A tyrosine projects from a helix near the end of the target chain, a turn away from a tryptophan and beside a β-sheet rich in histidines. This surface belongs to a bacterial IS200/IS605 family transposase, and the binder designed against it is a nanobody. All structures and binding effects described here are inferred by computation, and none is observed in an experiment.

Target sequence: MSDAVYSEINTHITWHTKASLPMISERIESRLYHYLTHKILETPGARLHAIGGINTHIHIATSLTPDILCSDWIGKLKGGSAYYINHEVQPKGLQWQRGYGIVSFGTKDLPWVVEYIKNQ

Starting nanobody sequence: QVQLVESGGGLVQAGDSLRLSCAASGRNRRFLEMAWFRQAPGKEREFVAAIIMINGSTYYADSVRGRFTISKDNAKNTVNLRMNSLKSEDTAIYYCAAADYFDNDLYSDPDEYAYWGQGTQVTVSS

Residues are numbered sequentially along each chain, without an antibody numbering scheme. Substitutions are always in the nanobody, and each trial is made on, and compared with, the best design so far, called the template. The starting design cannot be placed on the target with confidence.

The first trial, Asp103→Ser in CDR3, is predicted to be harmless, with no real gain. It exchanges a negative charge for a small hydroxyl group, and the serine finds no lasting contact with the target. The starting design remains the template.

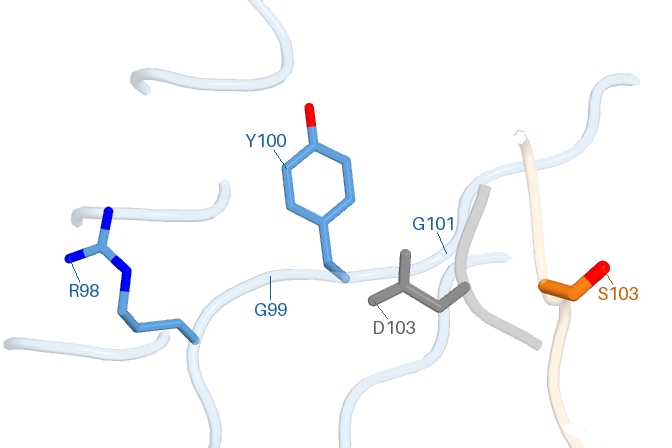
Asp103→Ser near target Arg98, Gly99, Tyr100 and Gly101, with the old side chain in gray, the new one in orange and target residues in blue. Dashes in these pictures mark polar contacts in a single prediction; a bond that most other predictions lack is treated as absent in the text.

Arg30→Lys, in CDR1, is also predicted to be harmless. The lysine rests against target Trp112 and Tyr116, as a long aliphatic stem can on aromatic rings. This conservative exchange brings no advantage and is not kept.

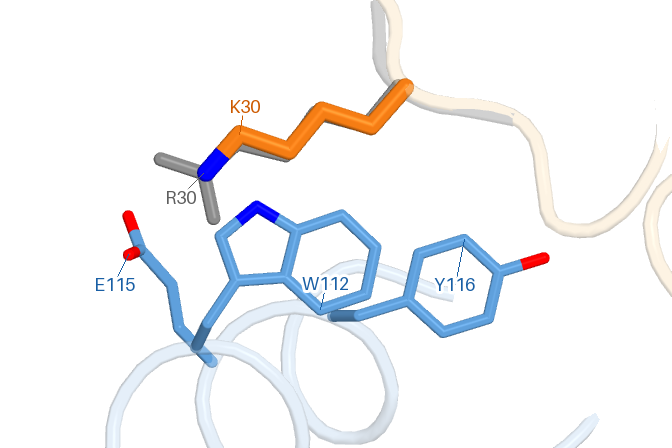
Arg30→Lys beside target Trp112, Glu115 and Tyr116.

Leu32→Phe, also in CDR1, is predicted to be helpful. Where the leucine design had no reliable placement, the phenylalanine lies against target His12, His59, Val103 and Tyr116, with a backbone hydrogen bond to the last of these. A flat ring plausibly suits this largely aromatic patch, where it can span sheet and helix. This design becomes the template.

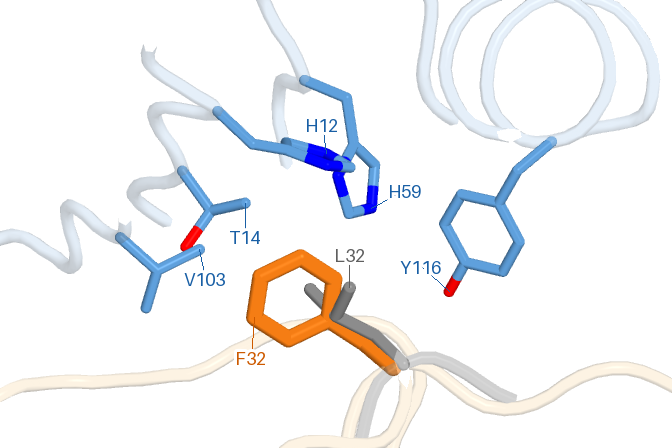
Leu32→Phe among target His12, Thr14, His59, Val103 and Tyr116.

The pair Phe32→Leu + Ile54→Gln is predicted to be harmless. Of the ring's partners, the leucine keeps only target Tyr116. In CDR2, Ile54 lay against target Asp109, Trp112 and Val113, whereas the glutamine touches Trp112 and Val103 and hydrogen-bonds to His12. The nanobody's Arg29 gains bonds to the target backbone, while its Asn55 loses one. Gains may offset losses here, and the template stays.

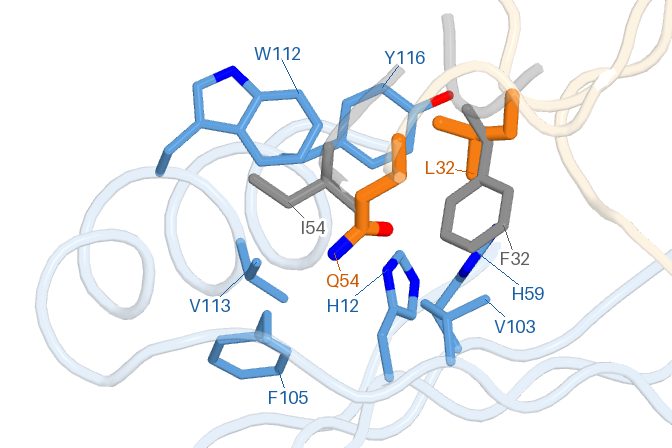
Phe32→Leu + Ile54→Gln with target His12, His59, Val103, Trp112 and Tyr116.

For Ile54→Gly + Asp103→Tyr, the prediction is harmful. Glycine, lacking a side chain, only grazes the helix that the isoleucine covered. The tyrosine reaches target Trp15, His16, Gln97, Gly99 and Tyr100, far more than the aspartate did. However, the nanobody's Phe102 loses its backbone bond with target Gly101, and its Glu112 leaves target His16. Neither substitution can be blamed separately, and the pair is dropped.

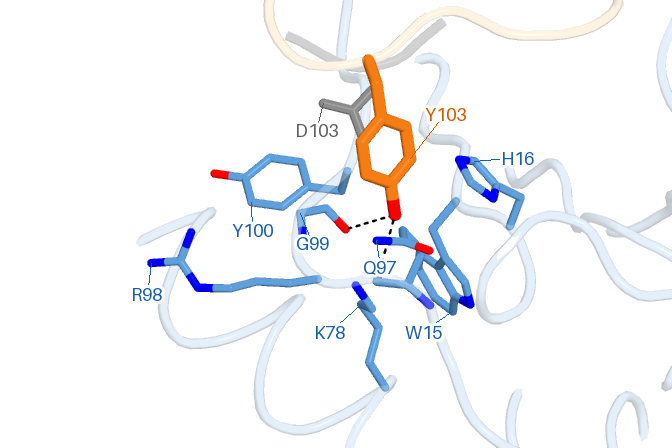
Asp103→Tyr near target Trp15, His16, Gln97, Gly99 and Tyr100.

Asn104→Leu, in CDR3, is predicted to be very harmful. The asparagine pairs its backbone with that of target Tyr100 and uses its side chain to hydrogen-bond to the backbone of target Ile102. Leucine is similar in size but has no amide, and the model no longer settles on a binding position. The side-chain bond probably helps fasten CDR3 to the target strand.

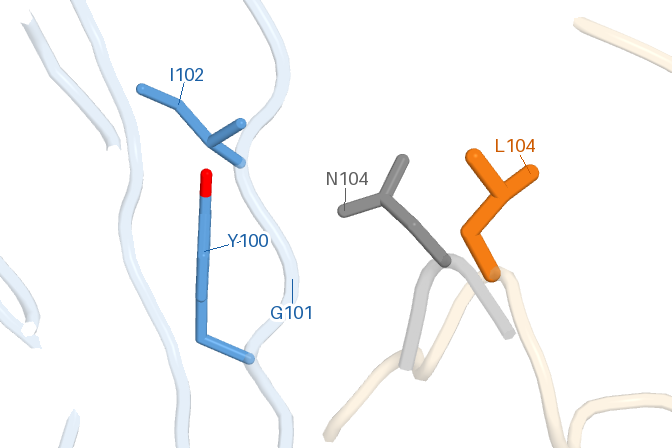
Asn104→Leu beside target Tyr100, Gly101 and Ile102.

Together, Asn28→Thr + Arg30→Ile are predicted to be helpful. Position 28 makes no persistent contact before or after. Ile30 gives up the arginine's salt bridge with target Glu115, keeps the packing on Trp112 and Tyr116, and adds a backbone hydrogen bond to Tyr116. Its neighbor Arg29 now engages that tyrosine too. A compact nonpolar side chain may seat CDR1 better on these rings, although the threonine could also contribute. Both substitutions enter the template.

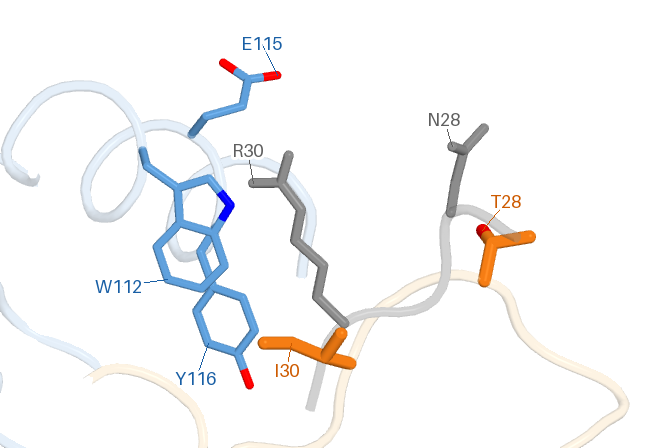
Asn28→Thr + Arg30→Ile with target Trp112, Glu115 and Tyr116.

The next trial, Arg29→Leu, is predicted to be strongly harmful. The arginine lies against target Tyr116 and Gln120, hydrogen-bonding to the backbone of the former and to the latter. The shorter, nonpolar leucine holds neither. The nanobody shifts, so that its Ile30 loses target Tyr116 and its Phe32 loses target His12. Arginine's reach and polar tip appear to help position the loop.

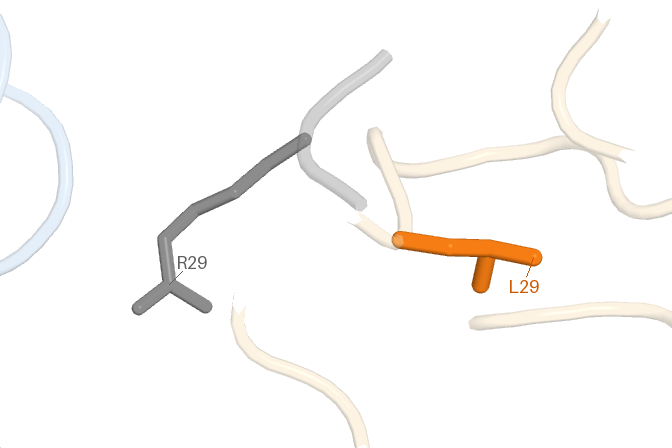
Arg29→Leu, with the old nanobody laid onto the new pose and no target residue near enough to be drawn.

In CDR3, Tyr101→Asn + Asp103→Tyr is predicted to be helpful. Tyr101 lay on target Thr14, His16 and His57, and the asparagine replaces this packing with a hydrogen bond to His57. Where Asp103 merely brushed the target, Tyr103 lies against Trp15, His16, Gln97, Gly99 and Tyr100 and hydrogen-bonds to the backbones of His16 and Gln97. The nanobody's Asp100 gains a bond to target Tyr116, while Arg29 and Ile30 lose theirs.

Tyr103 also appeared in the harmful pair with Gly54, so its value may depend on context. Both Tyr101 and Tyr103 can touch target His16, and shrinking one may make room for the other. The two substitutions are carried forward together.

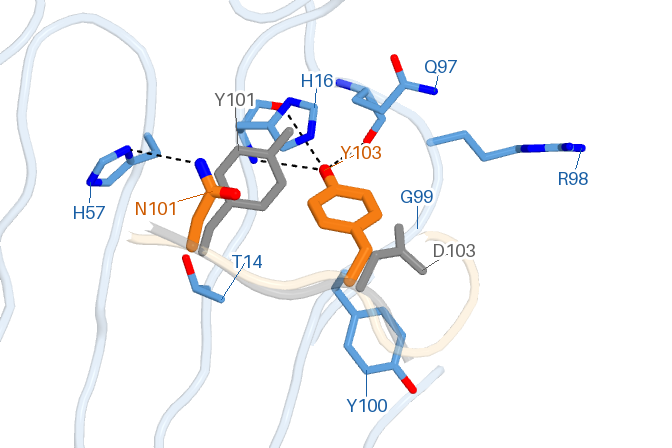
Tyr101→Asn + Asp103→Tyr with target Thr14, His16, His57, Gln97 and Tyr100.

Asp100→Asn + Glu112→Asp, both in CDR3, is predicted to be severely harmful. In the template, Asp100 bonds to target Tyr116 and, through its backbone, to His59, while Glu112 touches and hydrogen-bonds to target His16. The variant has no dependable docking position. Removing one charge and shortening the reach of another look like mild changes, but either could spoil a precisely placed bond.

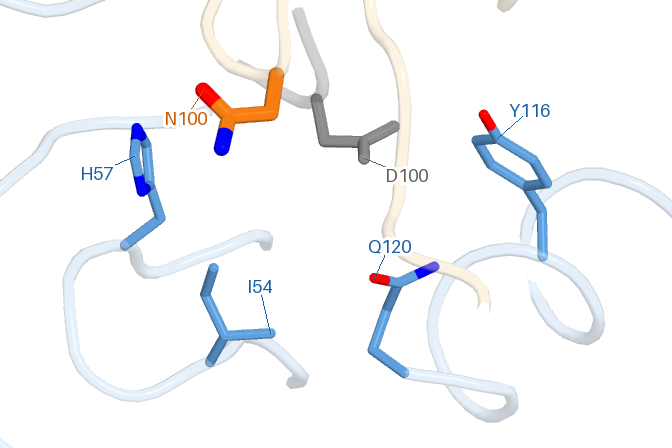
Asp100→Asn near target Ile54, His57, Tyr116 and Gln120.

Phe32→Trp is predicted to be highly harmful. The larger ring keeps target His12 and touches Val103, but loses His59 and Tyr116, along with the backbone bond to that tyrosine. The indole is probably too bulky to sit between sheet and helix as phenylalanine does.

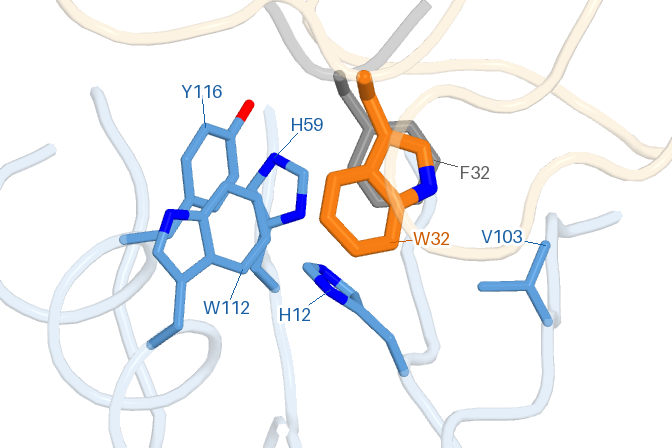
Phe32→Trp among target His12, His59, Val103, Trp112 and Tyr116.

With Asn104→Phe, the predicted effect is very harmful. The asparagine's bonds to the target backbone disappear, and the ring scarcely meets target Tyr100. Nearby, the nanobody's Asn101 loses target His57 and its Phe102 loses target Val103. As with leucine, nonpolar bulk seems a poor replacement for an amide facing exposed backbone.

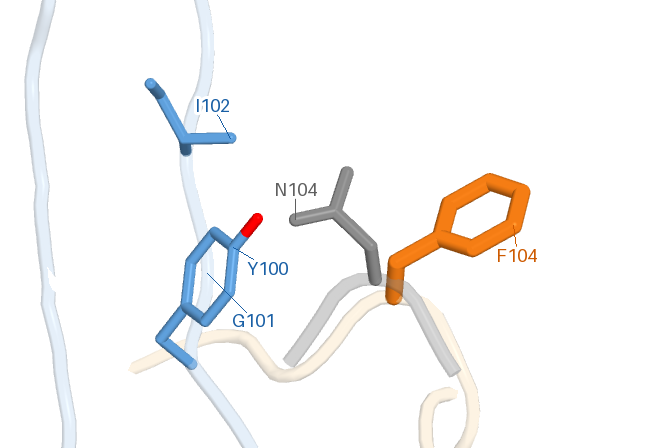
Asn104→Phe beside target Tyr100, Gly101 and Ile102.

The combination Asn101→Tyr + Phe102→Asn is predicted to be strongly harmful. The restored tyrosine again covers target Thr14, His16 and His57 and adds a hydrogen bond to Ser20. Phe102, however, paired its backbone with target Gly101 and leaned on Val103, and the asparagine keeps only a glancing contact with Thr14 and Gly101. The nanobody's Asp100 also loses its bond to target Tyr116. The extra contacts at position 101 evidently do not rescue the pair.

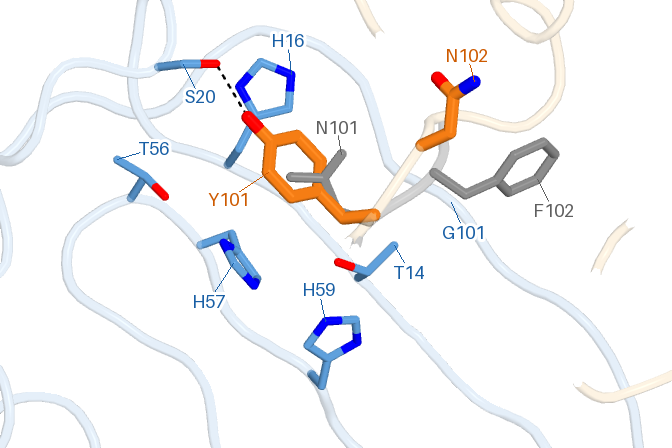
Asn101→Tyr + Phe102→Asn with target Thr14, His16, Ser20, His57 and Gly101.

Asp100→Gln is predicted to be harmful. The glutamine touches target His57 and its backbone bonds to His59 and Tyr116, but the aspartate's side-chain bond to Tyr116 is gone. The neighboring Asn101 also loses its bond to target His57. A short carboxylate seems to suit this spot better than a neutral amide, in keeping with the earlier pair that contained Asn100.

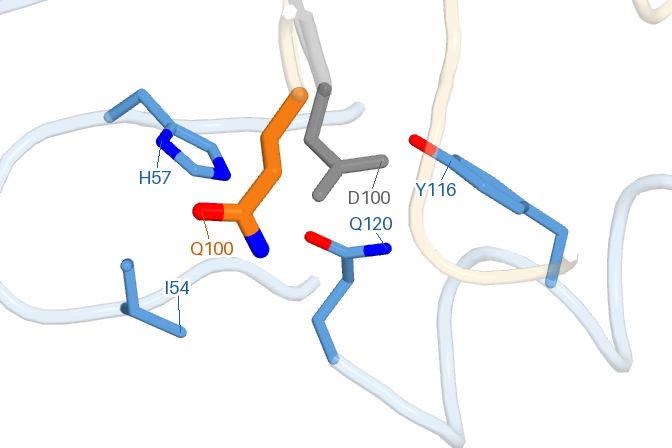
Asp100→Gln near target Ile54, His57, Tyr116 and Gln120.

Arg29→Ser + Phe32→Leu is predicted to be harmful as well. Serine loses the arginine's contact with target Tyr116, and leucine only skims the His12, His59 and Tyr116 patch that the ring occupied. Both changes loosen CDR1 from the same tyrosine. Leu32 was tolerated earlier alongside Gln54 and Arg29, which suggests that its cost depends on what else holds the helix.

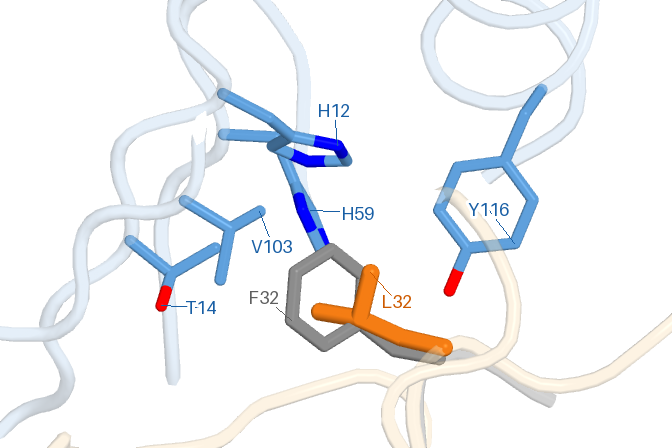
Phe32→Leu among target His12, Thr14, His59, Val103 and Tyr116.

For Ile30→Phe + Phe102→Asn, the prediction is very harmful. Phe30 adds target Tyr116 to the isoleucine's contact with Trp112, but the nanobody's Phe32 and Asp100 lose contacts with that tyrosine. Asn102 again gives up target Gly101 pairing and Val103 packing, and Asn104 loses its backbone pairing with target Tyr100. Asn102 is common to two strongly harmful pairs and is therefore the likelier cause, although it is never tested alone.

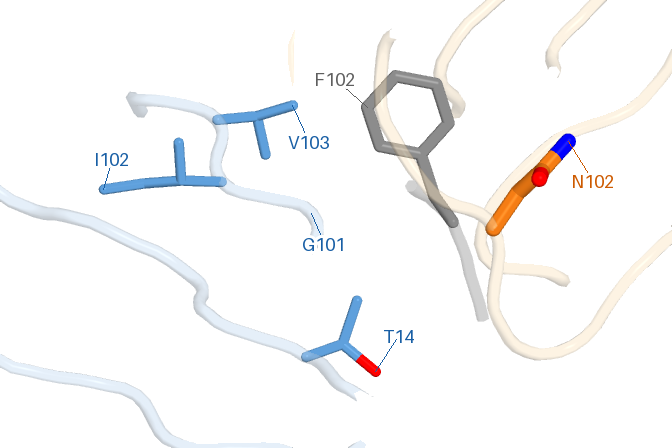
Phe102→Asn beside target Thr14, Gly101, Ile102 and Val103.

Arg29→Phe + Phe32→His is predicted to be severely harmful. Phe29 keeps the packing on target Tyr116 and adds Asn119. His32 retains target His12 and the backbone bond to Tyr116, but no longer lies against His59 or Tyr116. A smaller, more polar ring may fill the patch poorly, though these modest contact changes do not fully explain so large an effect.

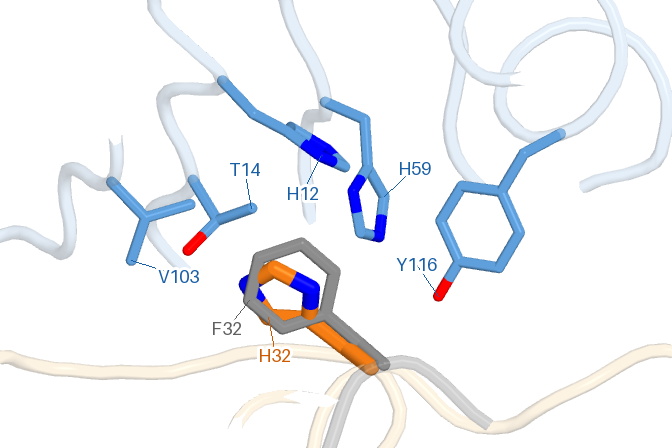
Phe32→His among target His12, Thr14, His59, Val103 and Tyr116.

Tyr103→Val + Asn104→Tyr is predicted to be highly harmful. Valine lacks the ring and hydroxyl that engaged the target around His16 and Gln97, and tyrosine replaces the amide that bonded to the backbone of target Ile102. No convincing pose remains. Other substitutions at position 104 were very harmful alone, so the valine's share is unknown.

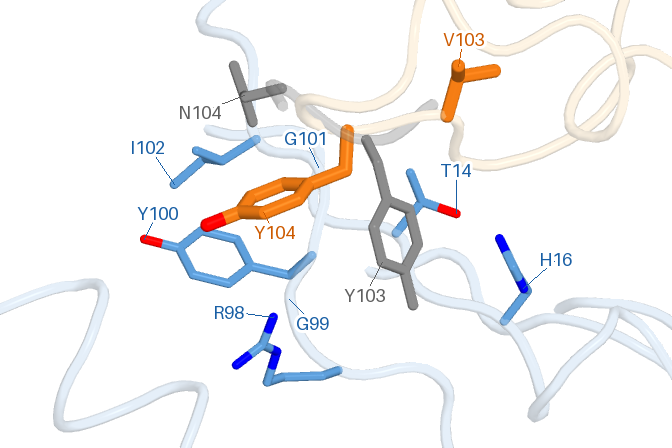
Tyr103→Val + Asn104→Tyr, laid onto the earlier design's pose, with target Thr14, His16, Gly99, Tyr100 and Ile102.

The best design overall is the template carrying Asn28→Thr + Arg30→Ile + Leu32→Phe + Tyr101→Asn + Asp103→Tyr. It is predicted to be far better than the starting nanobody, with moderate confidence in the modelled interface.

Final nanobody sequence: QVQLVESGGGLVQAGDSLRLSCAASGRTRIFFEMAWFRQAPGKEREFVAAIIMINGSTYYADSVRGRFTISKDNAKNTVNLRMNSLKSEDTAIYYCAAADNFYNDLYSDPDEYAYWGQGTQVTVSS

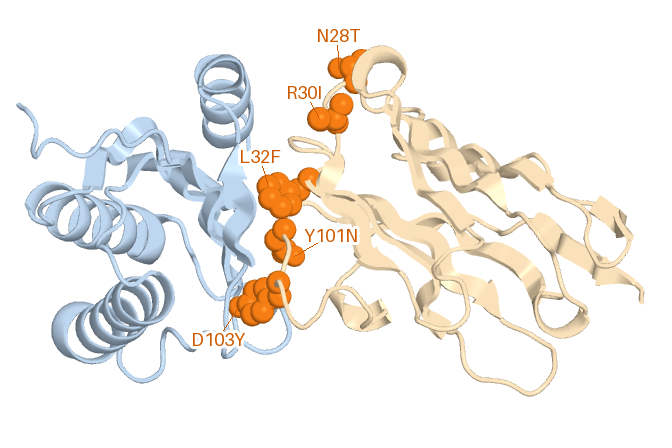
The final complex, with the target in pale blue, the nanobody in pale orange and side chains that differ from the start as orange spheres.

On the target's helix and adjoining sheet, the predictions favor well-fitted packing. Phenylalanine at nanobody position 32 bridges target His12, His59 and Tyr116, and arginine at 29 rests on the same tyrosine. Isoleucines at 30 and 54 cover target Trp112, although glutamine at 54 is tolerated in one combination. In CDR2, Ile52 also meets target Val103 and Asn55 bonds to the backbone of target Ser104, but neither position is varied.

For CDR3, the predictions favor precise hydrogen bonding flanked by aromatic rings. Asp100 bonds to target Tyr116, Asn101 to target His57 and Glu112 to target His16. Phe102 and Asn104 pair with the target backbone from Tyr100 to Ile102, while Tyr103, in company with Asn101, lies between target His16 and the loop from Gln97 to Tyr100.

The clearest changes to avoid, each predicted to be harmful alone, are leucine at 29, tryptophan at 32, glutamine at 100 and leucine or phenylalanine at 104. Paired trials also argue against asparagine at 102. Across this site, the predictions favor side chains that preserve the bonds to the target backbone and the contacts around its Tyr116 over those that merely add bulk.